The target was a PD-(D/E)XK nuclease domain-containing protein from Succinivibrio. Its binding site centred on a β-strand running from Thr16 to Lys24, flanked by helical residues Tyr47 and Phe51 and by a largely hydrophobic sheet surface that included Tyr60, Ile62 and Phe66.

Target sequence: MMQLRLQLSSSFDNKTACILELKKTENLEDCYDAAQAATKQIIQKNYAAKFISRRYKKVYGIGIGFAQKSCEIVSLGNLVEDSVNK

Starting 68-residue minibinder: MLSLLELIKLVAETSPKGTARIIILKSKKGKIKVKIYPDDSEEPIEKYVSNPDKVPPDLQEAFNEILN

Here is the predicted structure of the unmutated complex.
């Protein structure tokens, strides 16, 4: 049996938000770890909660660790649909 | 007129903790609104992105979802 997760049309409210958490580091080798820490902060501080309560359908969480001109980006994906499994 | 990279650099260099939260929303007019919260600030700096094509590739999927 296929799963019935029906988002059938784009006629729904297109409320979409992207939450970025940025963390500066002094060393280029730490950017990935900083990006991961940023994503954990998005979850820990529950930044998506107010968008979910305002009926946003898509809330993306993205952590960015950067140094000088370089950055690393870690995406949590859509925070609205993945919270139930973990 | 700030690109996303210029926003990252500006906020991180002016924030004592080196952190910032940025909220990106699509307005109903199709423009992208950017709210920047340096460190633990409760007052955002609000900007509009005039050229979304300058988005880094890793953010491109998220911005494409916001635009569509």

All structures and outcomes were computed rather than measured, with the effect of each substitution inferred from a prediction of the interface. In the starting model, the binder's first strand paired with the target strand, while its two helices rested against the sheet.

## Trial 1: E13A, R21K and K26Q

Predicted affinity fell with E13A, R21K and K26Q, and the pose shifted. On the binder's first strand, Lys21 kept the arginine's packing against target Tyr47 but lay near target Lys50, a possible source of repulsion. Gln26 reached target Phe12, while helical position 13 had no stable contact in either form. The three effects could not be separated.

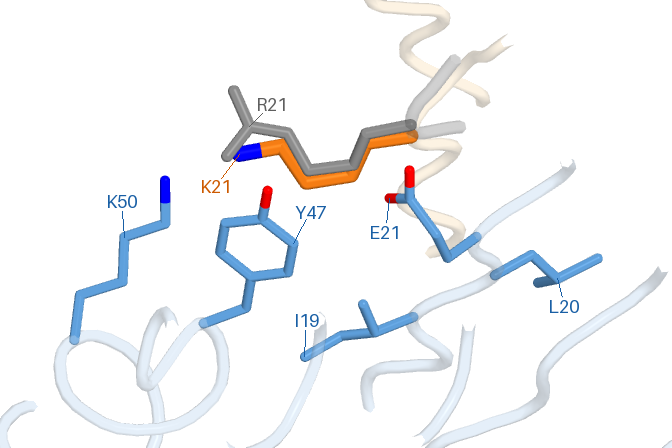
R21K near target Glu21, Tyr47 and Lys50, with the old side chain gray, the new one orange and target residues blue. Here and below, any dashes link polar atoms that lie close in one sampled model; the text counts only contacts that most of the models share.

## Trial 2: A20W

A20W was computed to be strongly unfavorable. Binder Ala20 had made a backbone hydrogen bond to target Leu22, and with tryptophan no reliable complex was predicted. The indole ring probably could not fit where the two strands met.

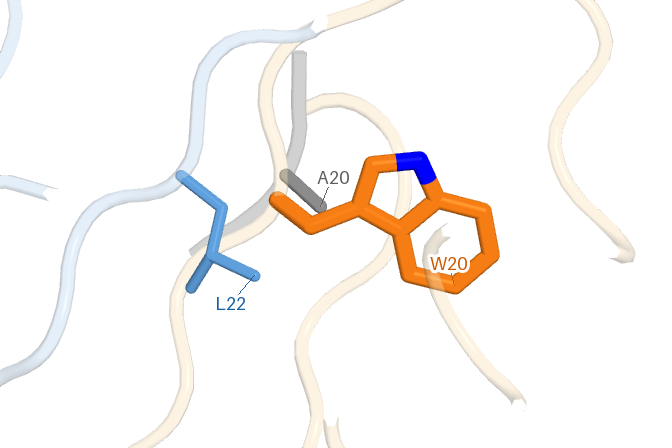
A20W beside target Leu22.

## Trial 3: T14Q

T14Q left predicted affinity essentially unchanged. Neither side chain at this position in the binder's first helix held a lasting contact with the target. The pose shifted and binder Ile66 reached target Ile62, without evident benefit.

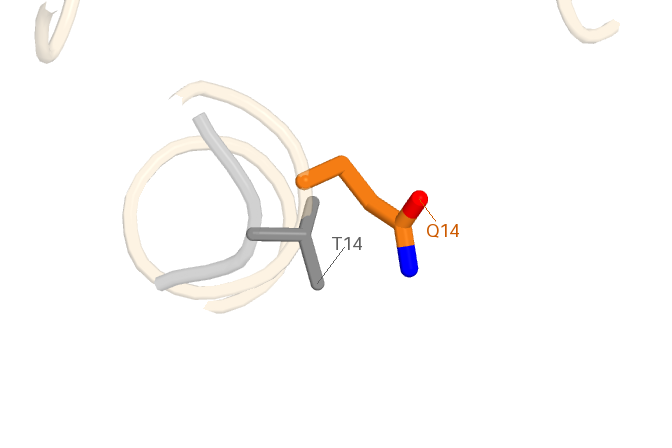
T14Q, with the old binder laid onto the new pose and no target residue close enough to be drawn.

## Trial 4: I24K and L25S

With I24K and L25S, predicted affinity was far lower. Binder Ile24 had made a backbone hydrogen bond to target Cys18 and packed against Leu20, while binder Leu25 touched target Ala17. The variant could not be placed with confidence, plausibly because charged and polar groups had replaced two hydrophobic contacts.

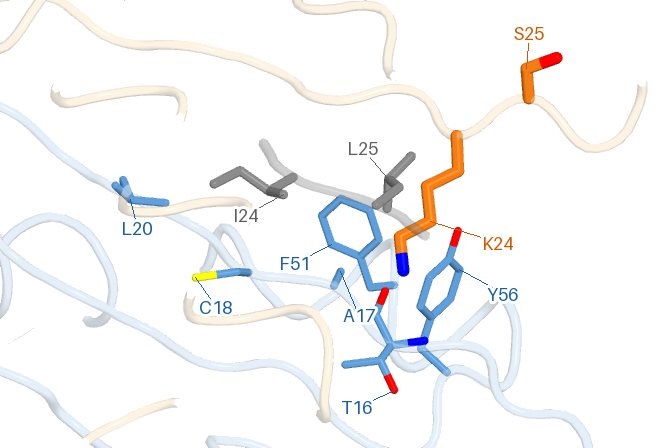
I24K and L25S laid onto the earlier pose, near target Ala17, Cys18, Leu20 and Phe51.

## Trial 5: A20L and E65W

The pair A20L and E65W underperformed severely in silico, leaving the binding mode uncertain. Leucine added bulk opposite target Leu22. In the binder's second helix, tryptophan removed the carboxylate with which Glu65 had formed a salt bridge to target Lys58. Either could have been responsible.

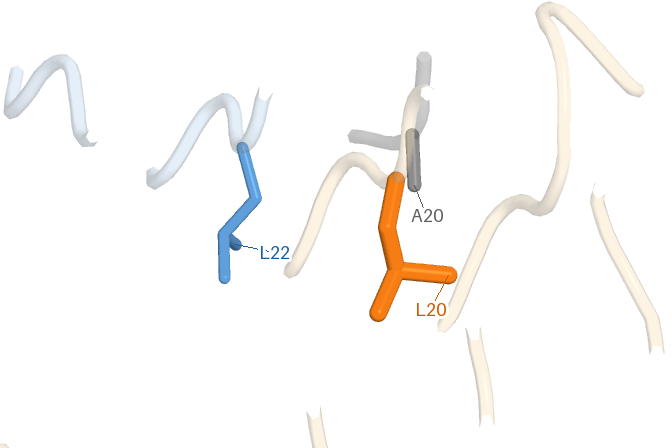
A20L beside target Leu22.

## Trial 6: A20Y, I24M and K26S

Predicted affinity fell sharply with A20Y, I24M and K26S, and no dependable pose emerged. Given the tryptophan result, a large ring facing target Leu22 was the likeliest cause. The roles of Met24, replacing a contact with target Leu20, and of Ser26, at the interface margin, remained unknown.

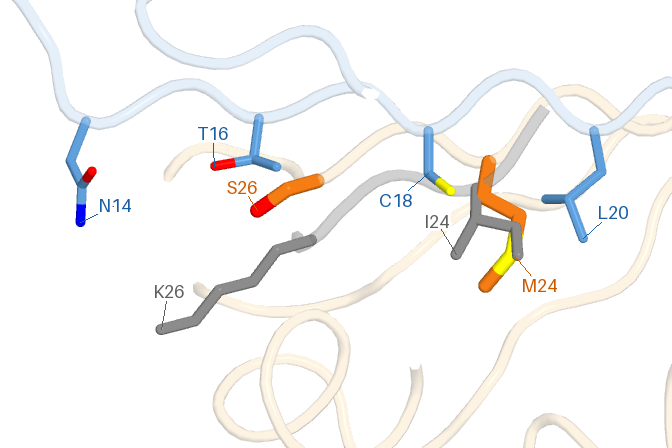
I24M and K26S near target Asn14, Thr16, Cys18 and Leu20.

## Trial 7: I24F, D58S and I66A

Together, I24F, D58S and I66A were computed to be highly unfavorable, and the complex was poorly defined. Phenylalanine may have crowded target Leu20. The smaller residues in the binder's second helix may also have cost the packing of Asp58 against target Ile73 and of Ile66 against target Thr16.

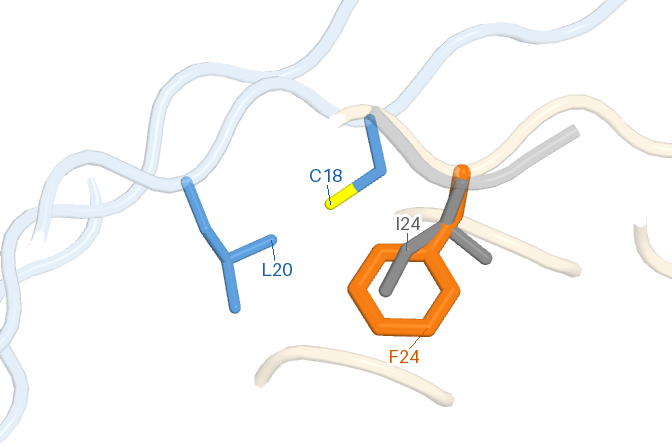
I24F beside target Cys18 and Leu20.

## Trial 8: A20V, I24K and L25S

A20V, I24K and L25S gave a much lower predicted affinity than the current lead, still the starting design. No convincing complex formed. Because the last two substitutions had already had this effect, the trial said little about valine opposite target Leu22, except that it offered no rescue.

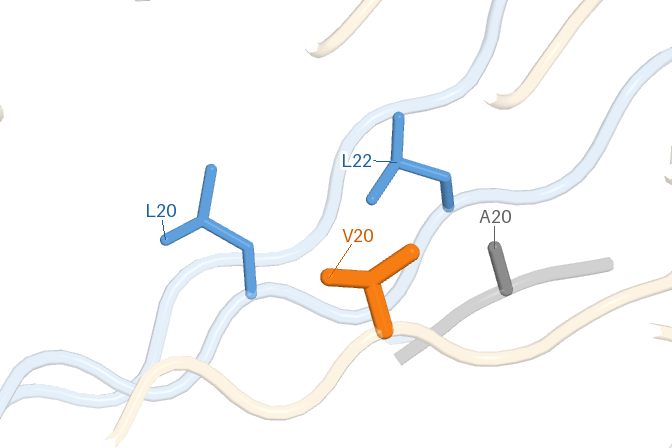
A20V laid onto the earlier pose, beside target Leu20 and Leu22.

## Trial 9: L25V

L25V was computed to be roughly neutral. The shorter hydrophobic side chain kept target Ala17 and also touched Phe51. In a shifted pose, binder Ile8, Asp58 and Phe63 met target Cys71, Gln3 and Cys18, respectively. These additional contacts brought no clear gain, and leucine was retained.

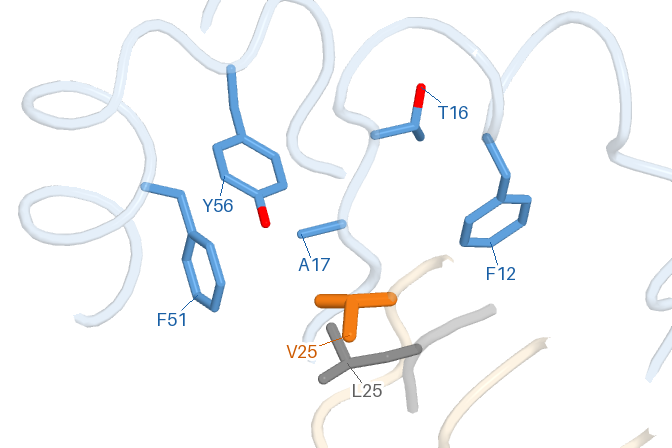
L25V near target Ala17, Phe51 and Tyr56.

## Trial 10: I24L and E65D

Predicted affinity rose with I24L and E65D, and this variant became the current lead. Binder Leu24 preserved the backbone hydrogen bond and packed against target Cys18 as well as Leu20. Binder Asp65 kept the salt bridge to target Lys58 and added a hydrogen bond to Tyr60. Nearby, binder Glu61 and Ala62 settled against target Tyr60 and Cys18. Both substitutions kept the original chemistry while changing its shape, which suggested a closer fit, although neither was tested alone.

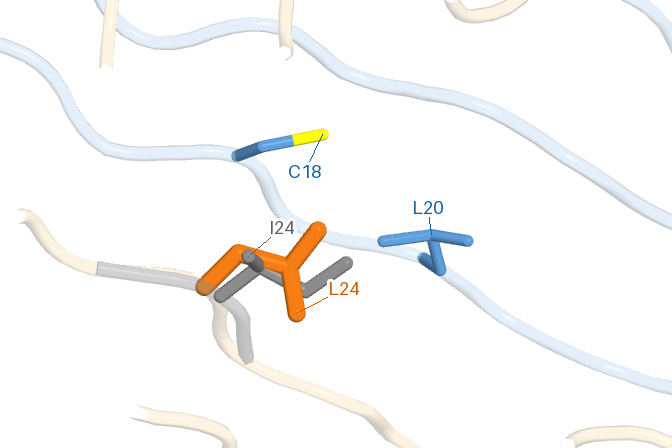
I24L beside target Cys18 and Leu20.

## Trial 11: E61P

E61P made little difference to predicted affinity and was not carried forward. Proline in the binder's second helix only grazed target Tyr60, against which glutamate had packed, while binder Asp65 gained packing against target Lys58. The glutamate contact therefore seemed dispensable.

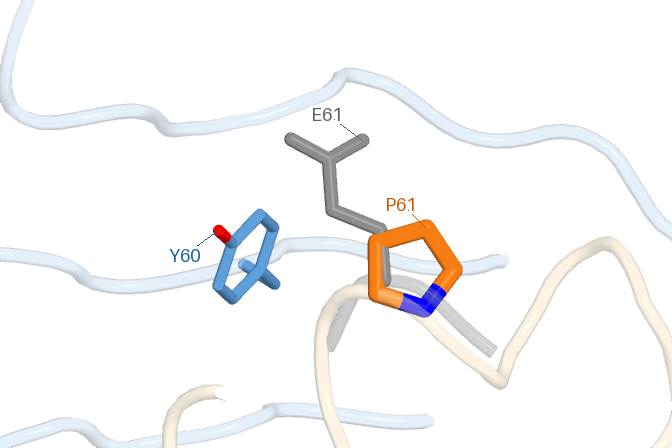
E61P beside target Tyr60.

## Trial 12: I8K, G18Y and K28Y

A variant carrying I8K, G18Y and K28Y underperformed the current lead in silico. In the first helix, binder Lys8 kept target Phe66 and hydrogen-bonded to the Gln68 backbone, but lost Cys71. Tyr18, in a binder loop, retained the backbone bond to target Lys24 and added packing there, while position 28 stayed out of contact. Placing a charge on a hydrophobic patch may have outweighed these gains.

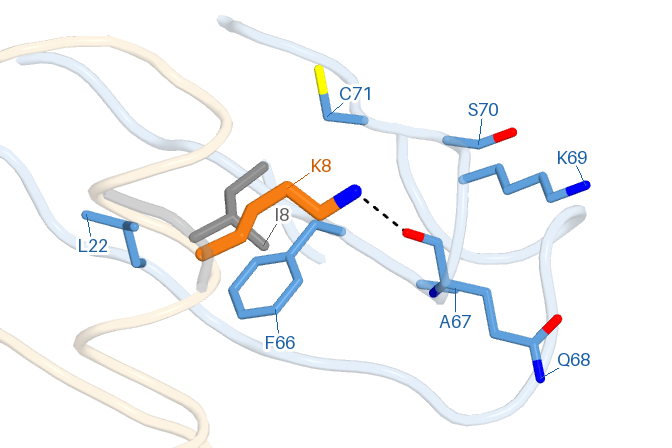
I8K near target Phe66, Gln68 and Cys71.

## Trial 13: K26P

Predicted affinity was higher with K26P, which joined the current lead. The contacts did not explain this: both residues merely brushed target Thr16, and binder Leu59 lost its packing against target Leu20. Proline may have restrained the binder's first strand just beyond the paired segment.

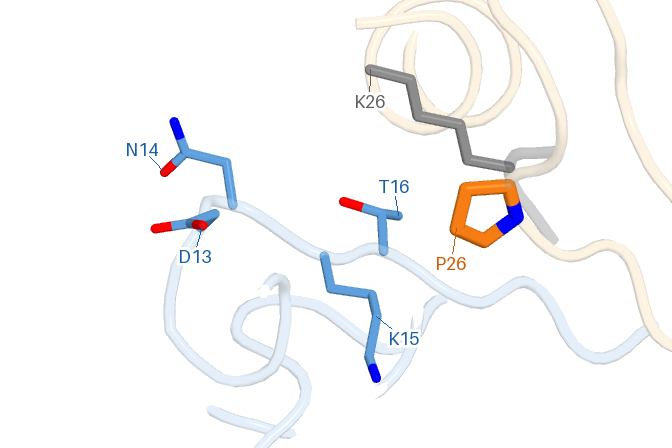
K26P near target Asn14, Lys15 and Thr16.

## Trial 14: V11A, T14Q and I32V

The combination of V11A, T14Q and I32V outperformed the current lead in silico and replaced it. Binder Val11 had packed against target Leu22 and Phe66, whereas alanine made no persistent contact. Instead, its helical neighbours Ile8, Lys9 and Ala12 gained target Ile64, Phe66 and Leu22, respectively, while the first strand lost some packing.

A smaller residue may have let the helix seat differently. Position 14 and position 32, in the second strand, stayed out of contact, and T14Q had earlier been neutral, but the effect of V11A was never isolated.

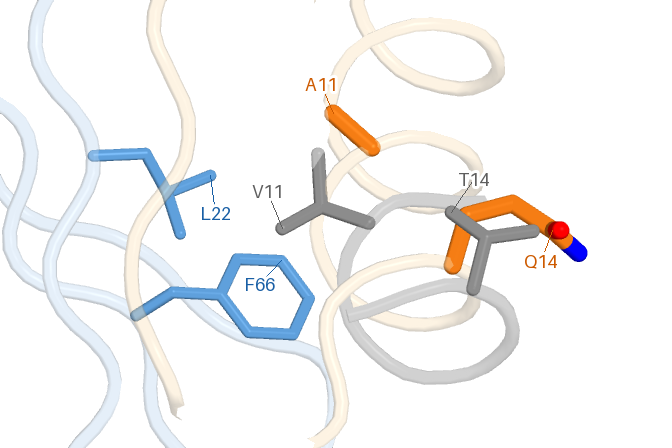
V11A and T14Q with target Leu22 and Phe66.

## Trial 15: L24D

L24D caused a steep fall in predicted affinity, and no credible pose remained. Binder Leu24 had packed against target Cys18 and Leu20, where a carboxylate would probably be shielded from water without a partner. As a single substitution, it gave the clearest evidence that this position favored a hydrophobic side chain.

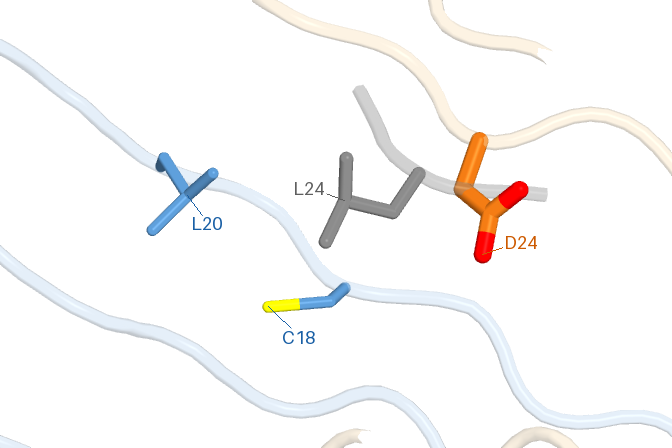
L24D laid onto the earlier pose, beside target Cys18 and Leu20.

## Trial 16: A20G and A62E

Predicted affinity was much lower with A20G and A62E. Binder Gly20 kept the backbone bond to target Leu22. Binder Glu62 held Tyr60, gave up Cys18, and reached Ile62 and a hydrogen bond with Ser75 on the target. Meanwhile, binder Lys9 and Ala12 lost their hold on target Phe66, Leu22 and Lys24. Glycine may have loosened the strand, or glutamate may have been too large and polar for the sheet surface.

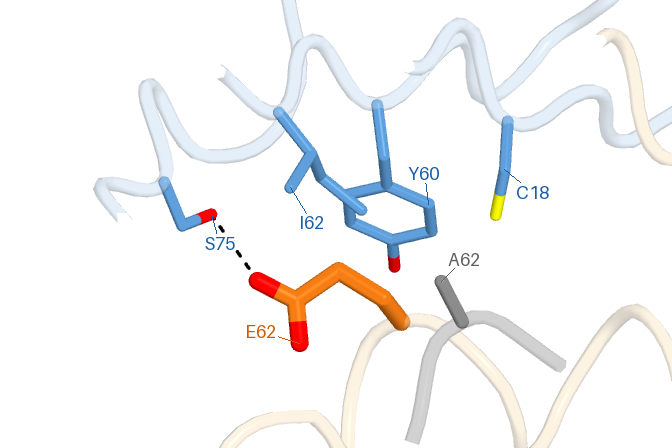
A62E near target Cys18, Tyr60, Ile62 and Ser75.

## Trial 17: R21K, K33Q and I66L

R21K, K33Q and I66L were computed to be unfavorable. Binder Lys21 still packed against target Tyr47, and position 33 stayed clear of the interface, but binder Leu66 kept only target Thr16, losing Ala17. Despite small gains elsewhere, the binder also lost packing against target Leu20 and Phe51. Both variants containing R21K had underperformed, although it was never tried alone.

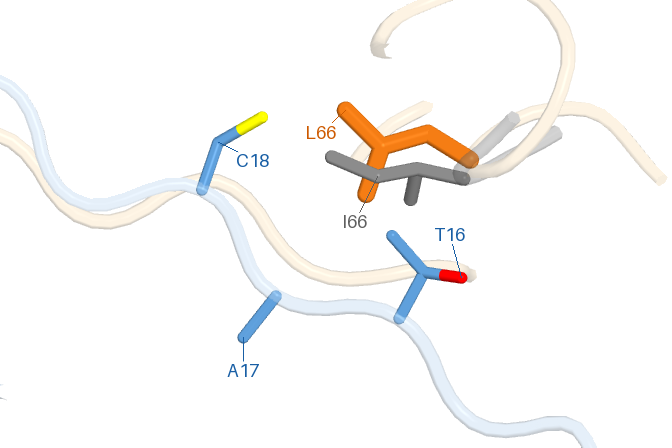
I66L near target Thr16, Ala17 and Cys18.

## The resulting design

The best design came from trial 14 and carried V11A, T14Q, I24L, K26P, I32V and E65D. Its interface was confidently modelled, and its predicted affinity was far higher than at the start.

Final sequence: MLSLLELIKLAAEQSPKGTARIILLPSKKGKVKVKIYPDDSEEPIEKYVSNPDKVPPDLQEAFNDILN

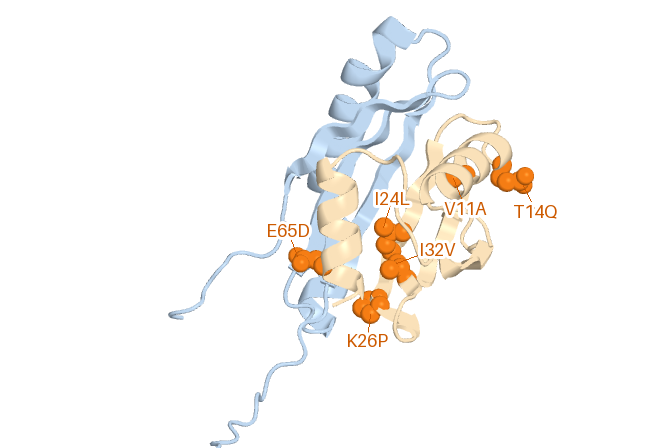
The final complex, with the target pale blue, the binder pale orange and the substituted side chains as orange spheres.

The predictions favored a binder strand paired through its backbone at positions 18, 20, 22 and 24 with target Lys24, Leu22, Leu20 and Cys18. Alanine suited binder position 20, and a medium aliphatic residue suited position 24, with leucine in the best design. On the strand's other face, binder Arg21 met target Tyr47, while Ile23 and Leu25 covered Phe51. Valine was tolerated at 25, and proline was favored at 26.

In the binder's helices, the favored arrangement placed Ile8 on target Ile64 and Phe66, small residues at 11, 12 and 62, Leu59 on target Leu20 and Ile62, and Ile66 on target Thr16 and Ala17. A short acidic side chain at 65 engaged target Lys58 and Tyr60.

The predictions argued most clearly against a bulky residue at binder position 20 and a charge at 24. Lysine at 8 or 21, glycine at 20 and glutamate at 62 also appeared best avoided, although these were seen only alongside other substitutions.